# A nanobody against ribosomal protein uL23

The surface this nanobody covers on uL23, a large ribosomal subunit protein from a Deltaproteobacteria bacterium, includes the N-terminal loop, a short strand, one face of a helix and a turn near the C-terminus. All structures and binding effects here are computed estimates, and none has been checked by experiment.

Target sequence: MSEKFTDIIEAPVITEKGTVMRQEGNWYLFRVSKHANKIELRRAIENLFGVHVLEVRTMRVKGKKKHYGNHEYRTSGWKKAMVKLREGETIEVFEGV

Starting nanobody: QVQLVESGGGLVQAGGSLRLSCAASGYIRGIDVMGWYRQAPGKERELVAGILSFDGSTYYADSVKGRFTISRDNAKNTVYLQMNSLKPEDTAVYYCAARYFYDRSKLYWGQGTQVTVSS

Computed backbone of the complex, before any changes:
């Protein structure tokens, strides 16, 4: 299966800041495909979890600076999605089930 | 975890049809792909068809394209495999499989259902 389907939602992002965002604003954070647009992300989350998405924000997270000898380079970055759900809706995967 | 229960297998003559069902229960949210595998005697289990939760995109193995149709009833959390124009080489145990988006290296399996196609 993995080889035959493109991955759009790659992983949950679980951090202390992210936990506050869920509790205070119903925002859920995901690592997502670099090539996914907001329309695709909204649909993916709604279909995966059966929720209604009010807003999608995306940002690029820069890779880390590293050194190889005297050369500085940067690891590949990744794309983060911030997804606001309708009031009263939740995504249980963030609770470690 | 998700639990998967297949049904609808049986004995059918070549050229006939069967519809397999896979009912999902337990923790089903976050499943991004469901599908069907089959295993014939002495062979490795192979992917037959799959359906993506994201947009309903489907995949079919070349050997079944045009004959098999995968579909999903979200209200019942059930995935179907409509198998038409069956051939003796379709004889196998058919397994339902599911994948969670956060662990794409792991598949969850049903118990399997036997499909036997006679000449």
């Amino acid at each position: 299966m993995s080889e035959k389907f493109t991955d759009i939602i790659e992983a949950p992002v679980i951090t202390e800041k992210g936990t506050v965002m869920r509790q205070e604003g119903n925002w859920y954070l995901f690592r997502v495909s670099k090539h996914a647009n907001k329309i695709e992300l909204r649909r993916a989350i709604e279909n995966l979890f059966g929720v209604h998405v009010l807003e999608v924000r995306t940002m690029r997270v820069k890779g880390k600076k590293k050194h190889y000898g005297n050369h500085e380079y940067r690891t590949s970055g990744w794309k983060k999605a911030m997804v606001k759900l309708r009031e009263g809706e939740t995504i249980e995967v963030f609770e470690g089930v | 975890q998700v639990q998967l229960v297949e049904s609808g297998g049986g004995l059918v003559q070549a050229g006939g049809s069967l519809r397999l069902s896979c009912a999902a229960s337990g923790y089903i949210r976050g499943i991004d792909v469901m599908g069907w595998y089959r295993q014939a005697p002495g062979k490795e289990r192979e992917l037959v068809a799959g359906i993506l939760s994201f947009d309903g995109s489907t995949y079919y193995a070349d050997s079944v394209k045009g004959r098999f149709t995968i579909s999903r009833d979200n209200a019942k959390n059930t995935v179907y495999l409509q198998m038409n124009s069956l051939k003796p080489e379709d004889t196998a145990v058919y397994y339902c499989a599911a994948r969670y988006f956060y662990d794409r290296s792991k598949l969850y399996w049903g118990q399997g259902t036997q499909v036997t196609v006679s000449s």

Numbering runs sequentially along each chain and follows no antibody scheme. Changes are always in the binder, and the residues they contact are the target's. Each variant is built on, and compared with, the reference: the best design so far, initially the starting nanobody.

## The three CDR loops and their footing

The first variant combines Asp55→Tyr in CDR2 with Phe101→Ile in CDR3. Asp55 has no steady contact, while Phe101 sits among target Ile9, Ala11, Pro12, Phe30, Leu48, Phe49 and Val93. If tested, this variant should come out far behind the reference. No reliable pose emerges. A smaller side chain may underfill that hydrophobic pocket, though the two changes cannot be separated.

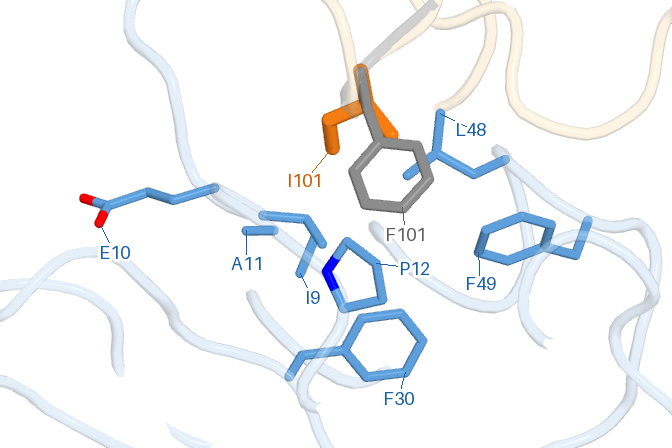
Phe101→Ile overlaid on the reference pose near target Ile9, Pro12 and Phe49, with the old side chain gray, the new one orange and target residues blue. In every panel, a dashed line is a polar contact in that particular model; the discussion ignores those that don't recur across predictions.

Next come Arg29→Gln and Ser53→Gly. Arg29, in CDR1, packs against target Phe49, hydrogen-bonds to the Phe49 and Thr90 backbones and forms a salt bridge with Glu92; Ser53 grazes Asn47. Predicted affinity stays about the same. Gln29 keeps the hydrogen bonds, adds one to the Glu92 backbone and touches Ile91, which may offset the lost salt bridge. Gly53 still grazes Asn47.

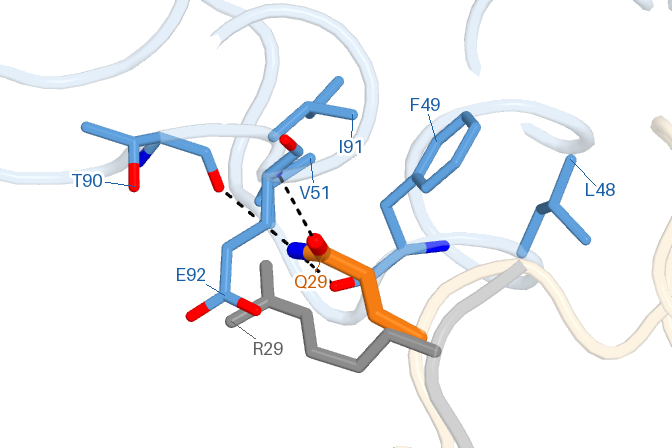
Arg29→Gln beside target Phe49, Thr90, Ile91 and Glu92.

Ser53→Gly is then paired with Tyr102→Trp, replacing a CDR3 ring that rests on target Pro12 and Val93. The modeled affinity declines sharply, and the binder finds no settled position. Since Gly53 was tolerated before, suspicion falls on the bulkier indole.

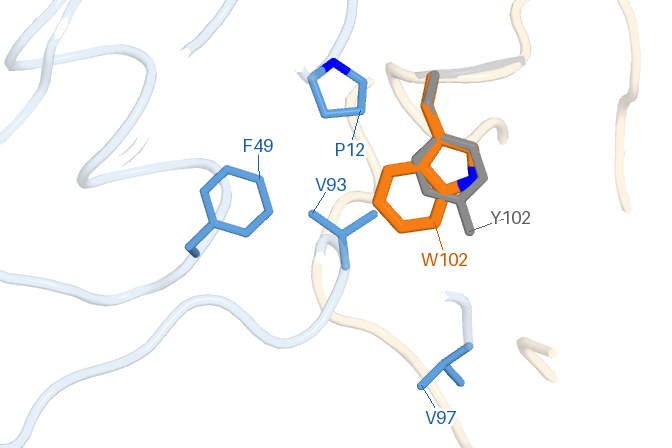
Tyr102→Trp overlaid on the reference pose near target Pro12 and Val93.

Asp55→Tyr and Tyr59→Asp change an uncommitted CDR2 residue and one that lies against target Lys4 and Phe5. In a test, this pair should trail the reference. Its placement is uncertain, leaving no contacts to explain why.

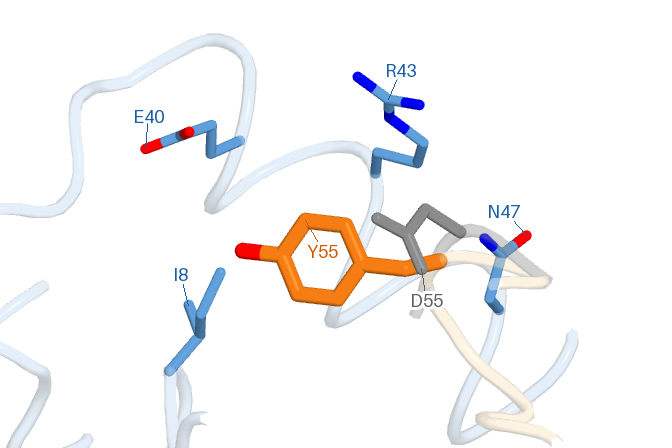
Asp55→Tyr overlaid on the reference pose near target Ile8, Arg43 and Asn47.

Tyr27→Trp comes with Ala98→Ile. Tyr27 packs on target Glu92 and hydrogen-bonds to the Val93 backbone, whereas Ala98 has no stable partner. Predicted affinity goes down, without a dependable pose. Losing the tyrosine hydroxyl or crowding the base of CDR3 could be responsible.

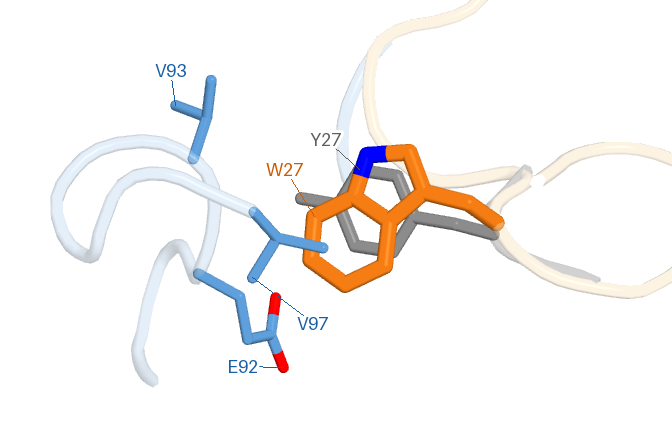
Tyr27→Trp overlaid on the reference pose near target Glu92 and Val93.

Arg29→Gln now joins Tyr59→Asp, altering the contacts with target Phe49, Thr90 and Glu92 on one flank and Lys4 and Phe5 on the other. The computed affinity improves, and both changes enter the reference. Gln29 repeats its earlier contacts. Asp59 stays against Phe5, hydrogen-bonds to Ser2 and forms a salt bridge with Lys4. That charge pairing is a plausible contributor, but Asp59 was in the previous, weaker combination with Tyr55, so its partners seem to matter.

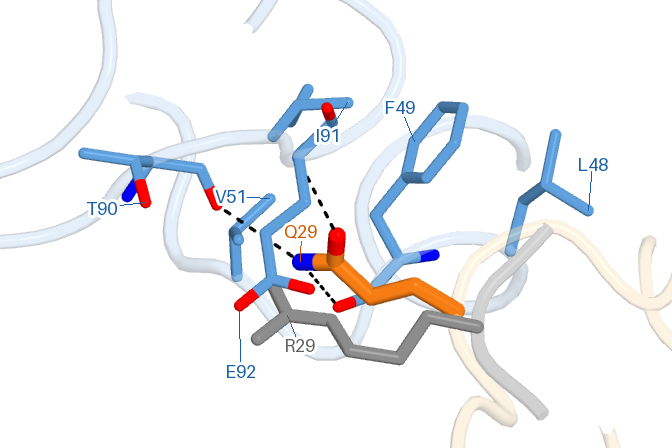
Arg29→Gln among target Leu48, Phe49, Thr90 and Glu92.

## The hydrophobic pocket and the adjoining helix

On this new reference, Ser53→Gly accompanies Phe101→Ile. The Ser53 backbone now hydrogen-bonds to target Asn47, and Phe101 fills the pocket between the Ile9–Pro12 stretch and Phe30, Leu48 and Phe49. This variant is expected to fall far short of the reference. No convincing pose forms, perhaps because pocket contact shrinks with nothing to compensate.

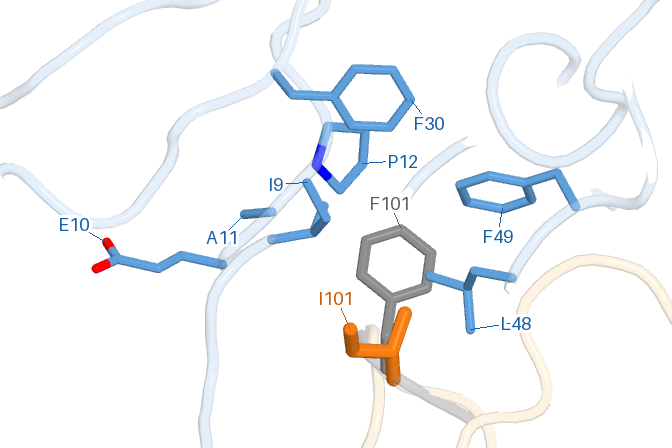
Phe101→Ile near target Ile9, Pro12, Phe30 and Phe49.

Phe54→Leu and Ser57→Leu both lie in CDR2. Phe54 packs on target Ile8 and Ala44, its backbone bonding to Arg43 and Asn47, while Ser57 touches Phe5. Predicted affinity drops. Leu54 still reaches Ile8 and Ala44 and packs on Arg43, but loses the hydrogen bond to it; Leu57 stays on Phe5. A flat ring may suit this helix face better than a branched chain.

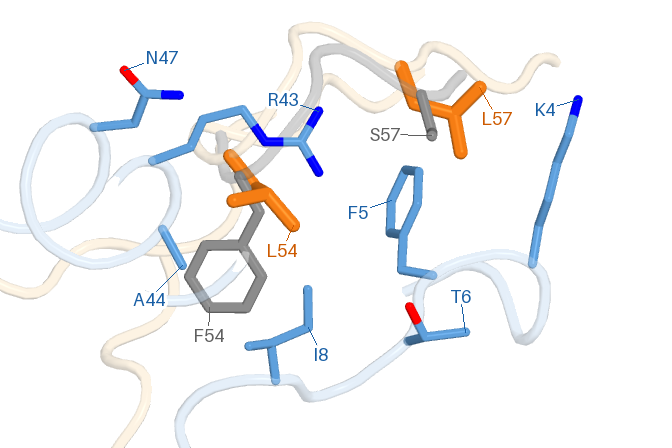
Phe54→Leu and Ser57→Leu near target Phe5, Ile8, Arg43 and Ala44.

Gly30→Phe and Asp55→Ser affect residues that bond through their backbones, Gly30 to the backbone of target Leu48 and Asp55 to Arg43. The modeled affinity falls steeply, with no trustworthy pose. Glycine probably permits a close main-chain approach that a phenyl group would obstruct, although Ser55 may also play a part.

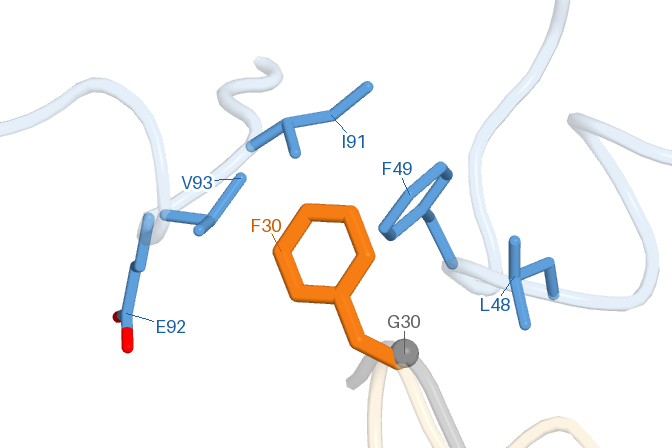
Gly30→Phe overlaid on the reference pose near target Leu48 and Phe49.

## The N-terminal loop and its neighbors

Tyr27→Glu and Val33→Trp replace the CDR1 residues touching target Glu92 and Val93, and Met1 and Phe5, respectively. If tested, the variant should finish behind the reference. Neither new residue holds a steady contact, and the binder's framework Tyr37 loses Met1. Glutamate may be repelled by Glu92, and tryptophan may displace the target's N-terminus.

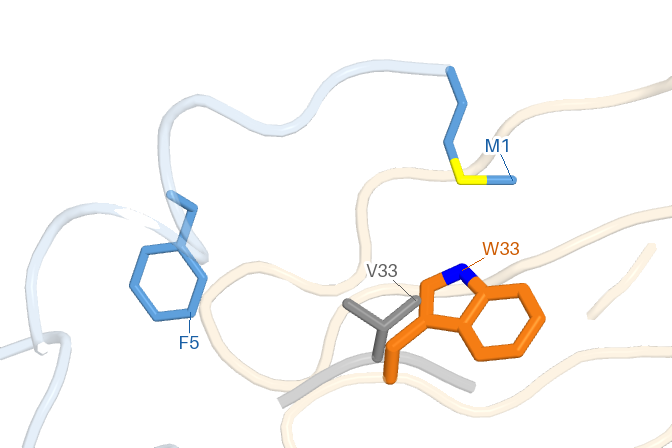
Val33→Trp beside target Met1 and Phe5.

Asp32→Asn removes a negative charge close to target Asp7, and Leu52→Arg replaces a side chain resting on Phe5. Predicted affinity is essentially unchanged, so the reference stands. Asn32 hydrogen-bonds to Asp7, and Arg52 bonds to Thr6 while keeping Phe5. The binder's Ser57 and Arg104 lose their packing on Phe5 and Asp7, which may cancel those gains.

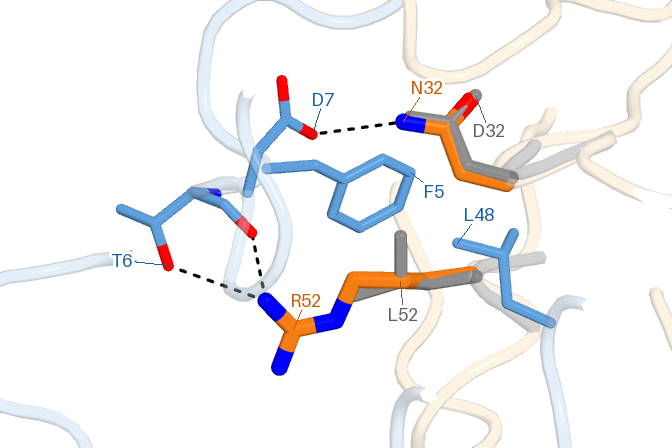
Leu52→Arg and Asp32→Asn near target Phe5, Thr6 and Asp7.

Val33→Tyr and Phe101→Trp enlarge the residues on target Met1 and Phe5 and in the hydrophobic pocket. The computed affinity declines greatly, and the complex has no well-defined arrangement. Both aromatics tried at position 33 accompany losses, suggesting limited room there.

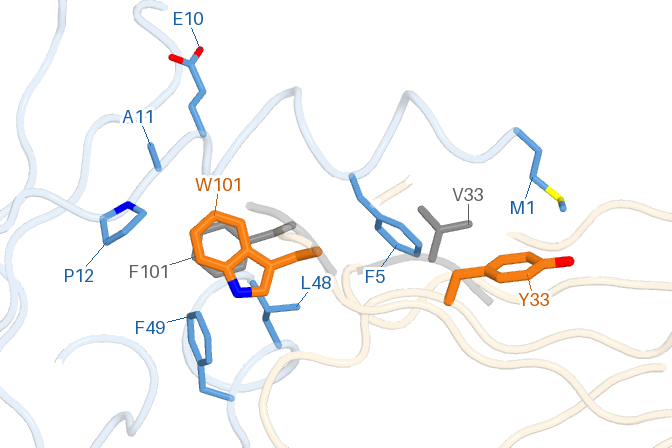
Phe101→Trp and Val33→Tyr near target Met1, Phe5, Pro12 and Phe49.

Phe101→Trp, at the same pocket, is next combined with Ala97→Leu, where alanine only brushes target Met1. This variant should also test below the reference. Trp101 retains the pocket contacts, so the indole can apparently fit. Leu97 makes no steady contact, and the binder's Tyr37 and Asp59 lose hydrogen bonds to Met1 and Ser2, hinting that the cost lies at the N-terminus.

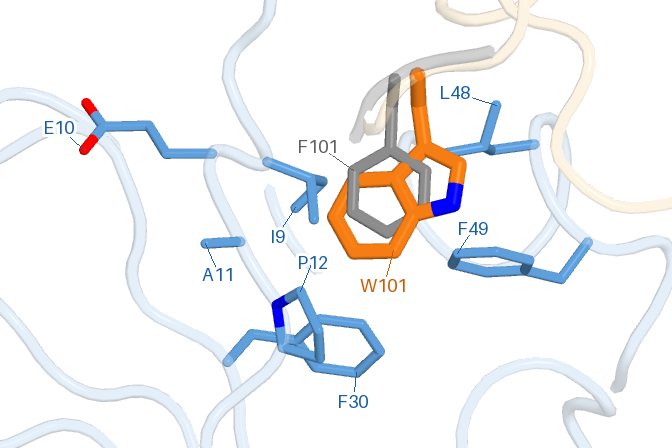
Phe101→Trp among target Ile9, Pro12, Phe30 and Phe49.

## CDR2 and the surrounding interface

Phe54→Asp and Ser57→Ala replace the ring on target Ile8 and Ala44 and the serine on Phe5. Predicted affinity plunges, and no credible pose remains. Putting a carboxylate against that nonpolar patch is the likelier problem.

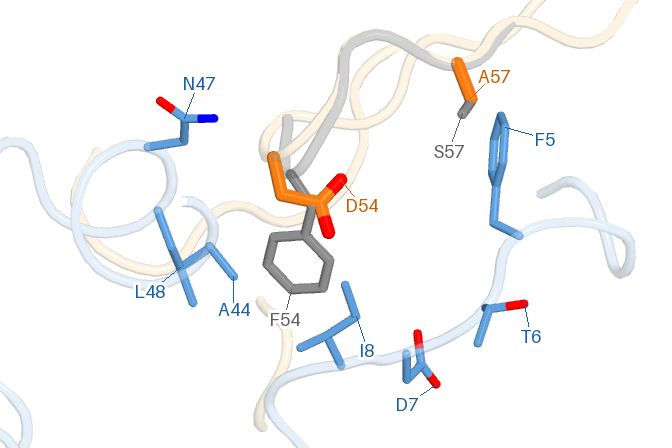
Phe54→Asp and Ser57→Ala overlaid on the reference pose near target Phe5, Ile8 and Ala44.

Asp55→Tyr and Phe101→Ile return, now alongside Gln29 and Asp59. In this reference, the Asp55 backbone bonds to target Arg43 and Phe101 occupies the pocket. The modeled affinity improves greatly, and this variant becomes the reference. Tyr55 packs on Asp7 and Ile8, bonds to Asp7 through its backbone and hydrogen-bonds to Ser33. The binder's Leu52 and Ser53 also gain Asp7. Meanwhile Ile101 touches only Ile9, and Tyr27 and Gln29 lose hydrogen bonds.

The grip appears to shift toward CDR2, making a filled pocket less necessary. The same pair fared very poorly in the starting nanobody, so its predicted benefit depends on the Gln29/Asp59 background, for reasons the contacts leave unclear.

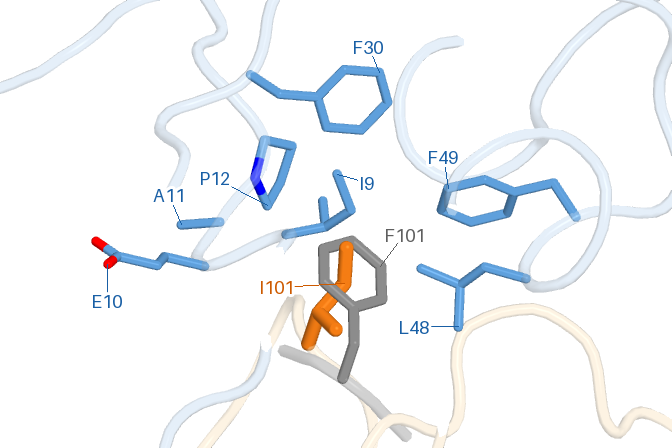
Phe101→Ile near target Ile9, Ala11, Pro12 and Phe49.

Gln29→Glu and Ser57→Thr alter a residue now simply packed on target Phe49 and one that skims Phe5. If tested, this variant should land well behind the reference. It has no reliable pose. A negative charge may be unwelcome near Phe49 and Glu92, though threonine's share is unknown.

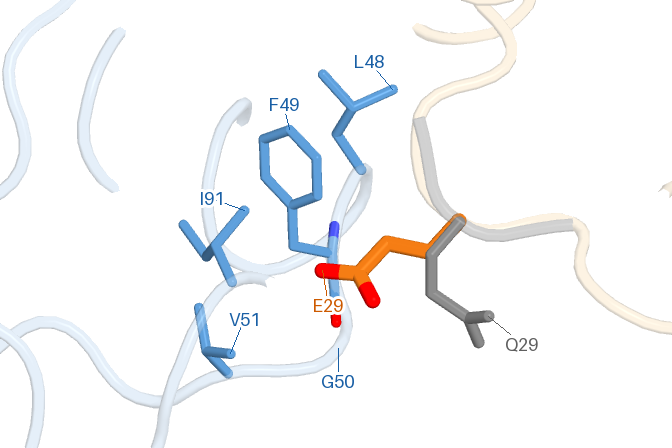
Gln29→Glu overlaid on the reference pose near target Leu48, Phe49 and Ile91.

Leu52→Gln comes with Thr58→Tyr. Leu52 now spans target Phe5, Thr6 and Asp7, while Thr58 is at the edge of Phe5. Predicted affinity goes down sharply. Gln52 keeps Phe5 and bonds to the Thr6 backbone, and Tyr58 remains peripheral. The binder's Ser53 and Phe54 lose their backbone bonds to Asp7, and its Asp32 sits near that like charge again, suggesting that CDR2 has slipped from its new seat.

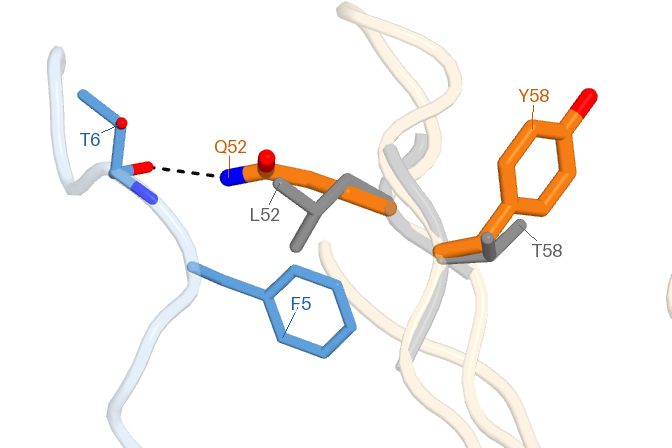
Leu52→Gln and Thr58→Tyr near target Phe5 and Thr6, with the reference binder overlaid on the variant's pose.

Tyr55→Ile and Ser57→Met replace the tyrosine on target Asp7, Ile8 and Ser33 and the serine skimming Phe5. The computed affinity declines heavily. Met57 packs on Phe5, but Ile55 retains only Asp7, and the binder's Phe54 loses Glu40. Isoleucine lacks tyrosine's reach and hydroxyl, which probably matter here.

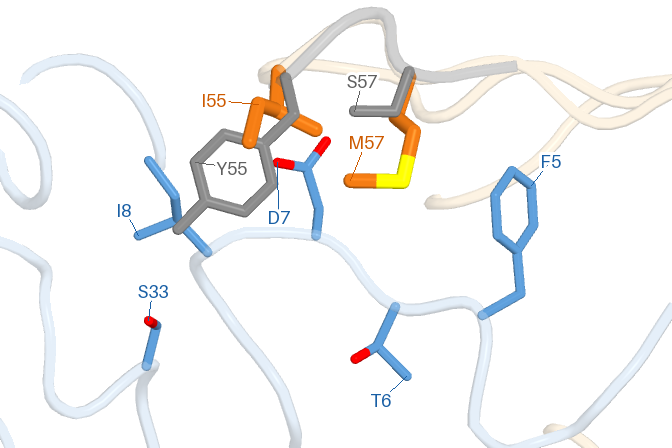
Tyr55→Ile and Ser57→Met near target Phe5, Asp7, Ile8 and Ser33.

Leu52→Arg is paired with Arg99→Tyr. Leu52 covers target Phe5 through Asp7, and Arg99 hydrogen-bonds to the Ser2 and Phe5 backbones. This variant is expected to rank far below the reference, and its pose is unresolved. Arg52 was tolerated earlier, so either the shifted CDR2 no longer accommodates it or losing Arg99's hydrogen-bond donors is costly.

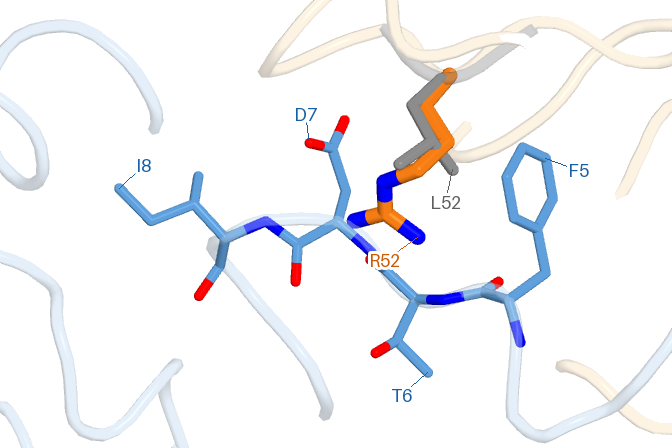
Leu52→Arg overlaid on the reference pose near target Phe5, Thr6 and Asp7.

## What this surface wants from a binder

The best design carries Arg29→Gln, Asp55→Tyr, Tyr59→Asp and Phe101→Ile. It is predicted to bind far better than the start, although its modeled interface is only moderately confident.

Final nanobody: QVQLVESGGGLVQAGGSLRLSCAASGYIQGIDVMGWYRQAPGKERELVAGILSFYGSTDYADSVKGRFTISRDNAKNTVYLQMNSLKPEDTAVYYCAARYIYDRSKLYWGQGTQVTVSS

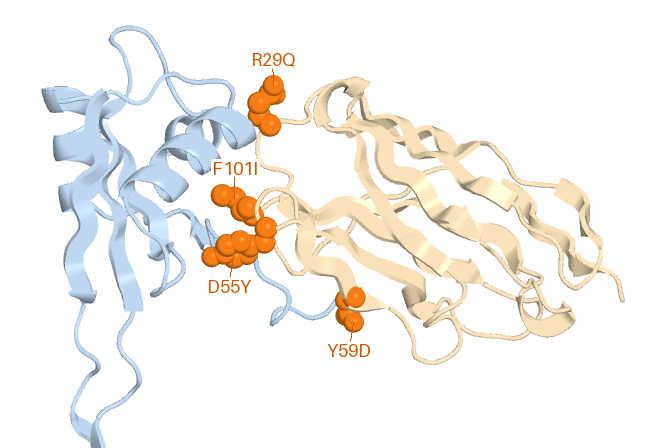
The final complex, with the target pale blue, the binder pale orange and the changed side chains as orange spheres.

The predictions favor an interface centered on the target's N-terminal loop. Binder Leu52 covers Phe5 through Asp7, the backbones of residues 53 to 55 bond to Asp7, and Arg99 bonds to the loop's main chain. Two aromatics suit this arrangement: Phe54 against target Ile8 and the helix from Glu40 to Ala44, and Tyr55 reaching Ser33. Compact Val33 and framework Tyr37 and Leu47 hold the target's Met1. Asp59 ends up packed on Phe5 without its Lys4 salt bridge, so that charge pair appears optional.

On the other flank, the models favor glycine at binder position 30, neutral glutamine at 29 and tyrosine at 102. Position 101 is hydrophobic throughout, with isoleucine favored only alongside Tyr55, Gln29 and Asp59.

They argue against extra bulk at binder positions 30, 33, 97 and 102, acidic side chains at 27, 29 and 54, and giving up the rings at 54 and 55. Every change was made in a pair, and one pair reversed its effect between backgrounds, so these preferences are best applied together.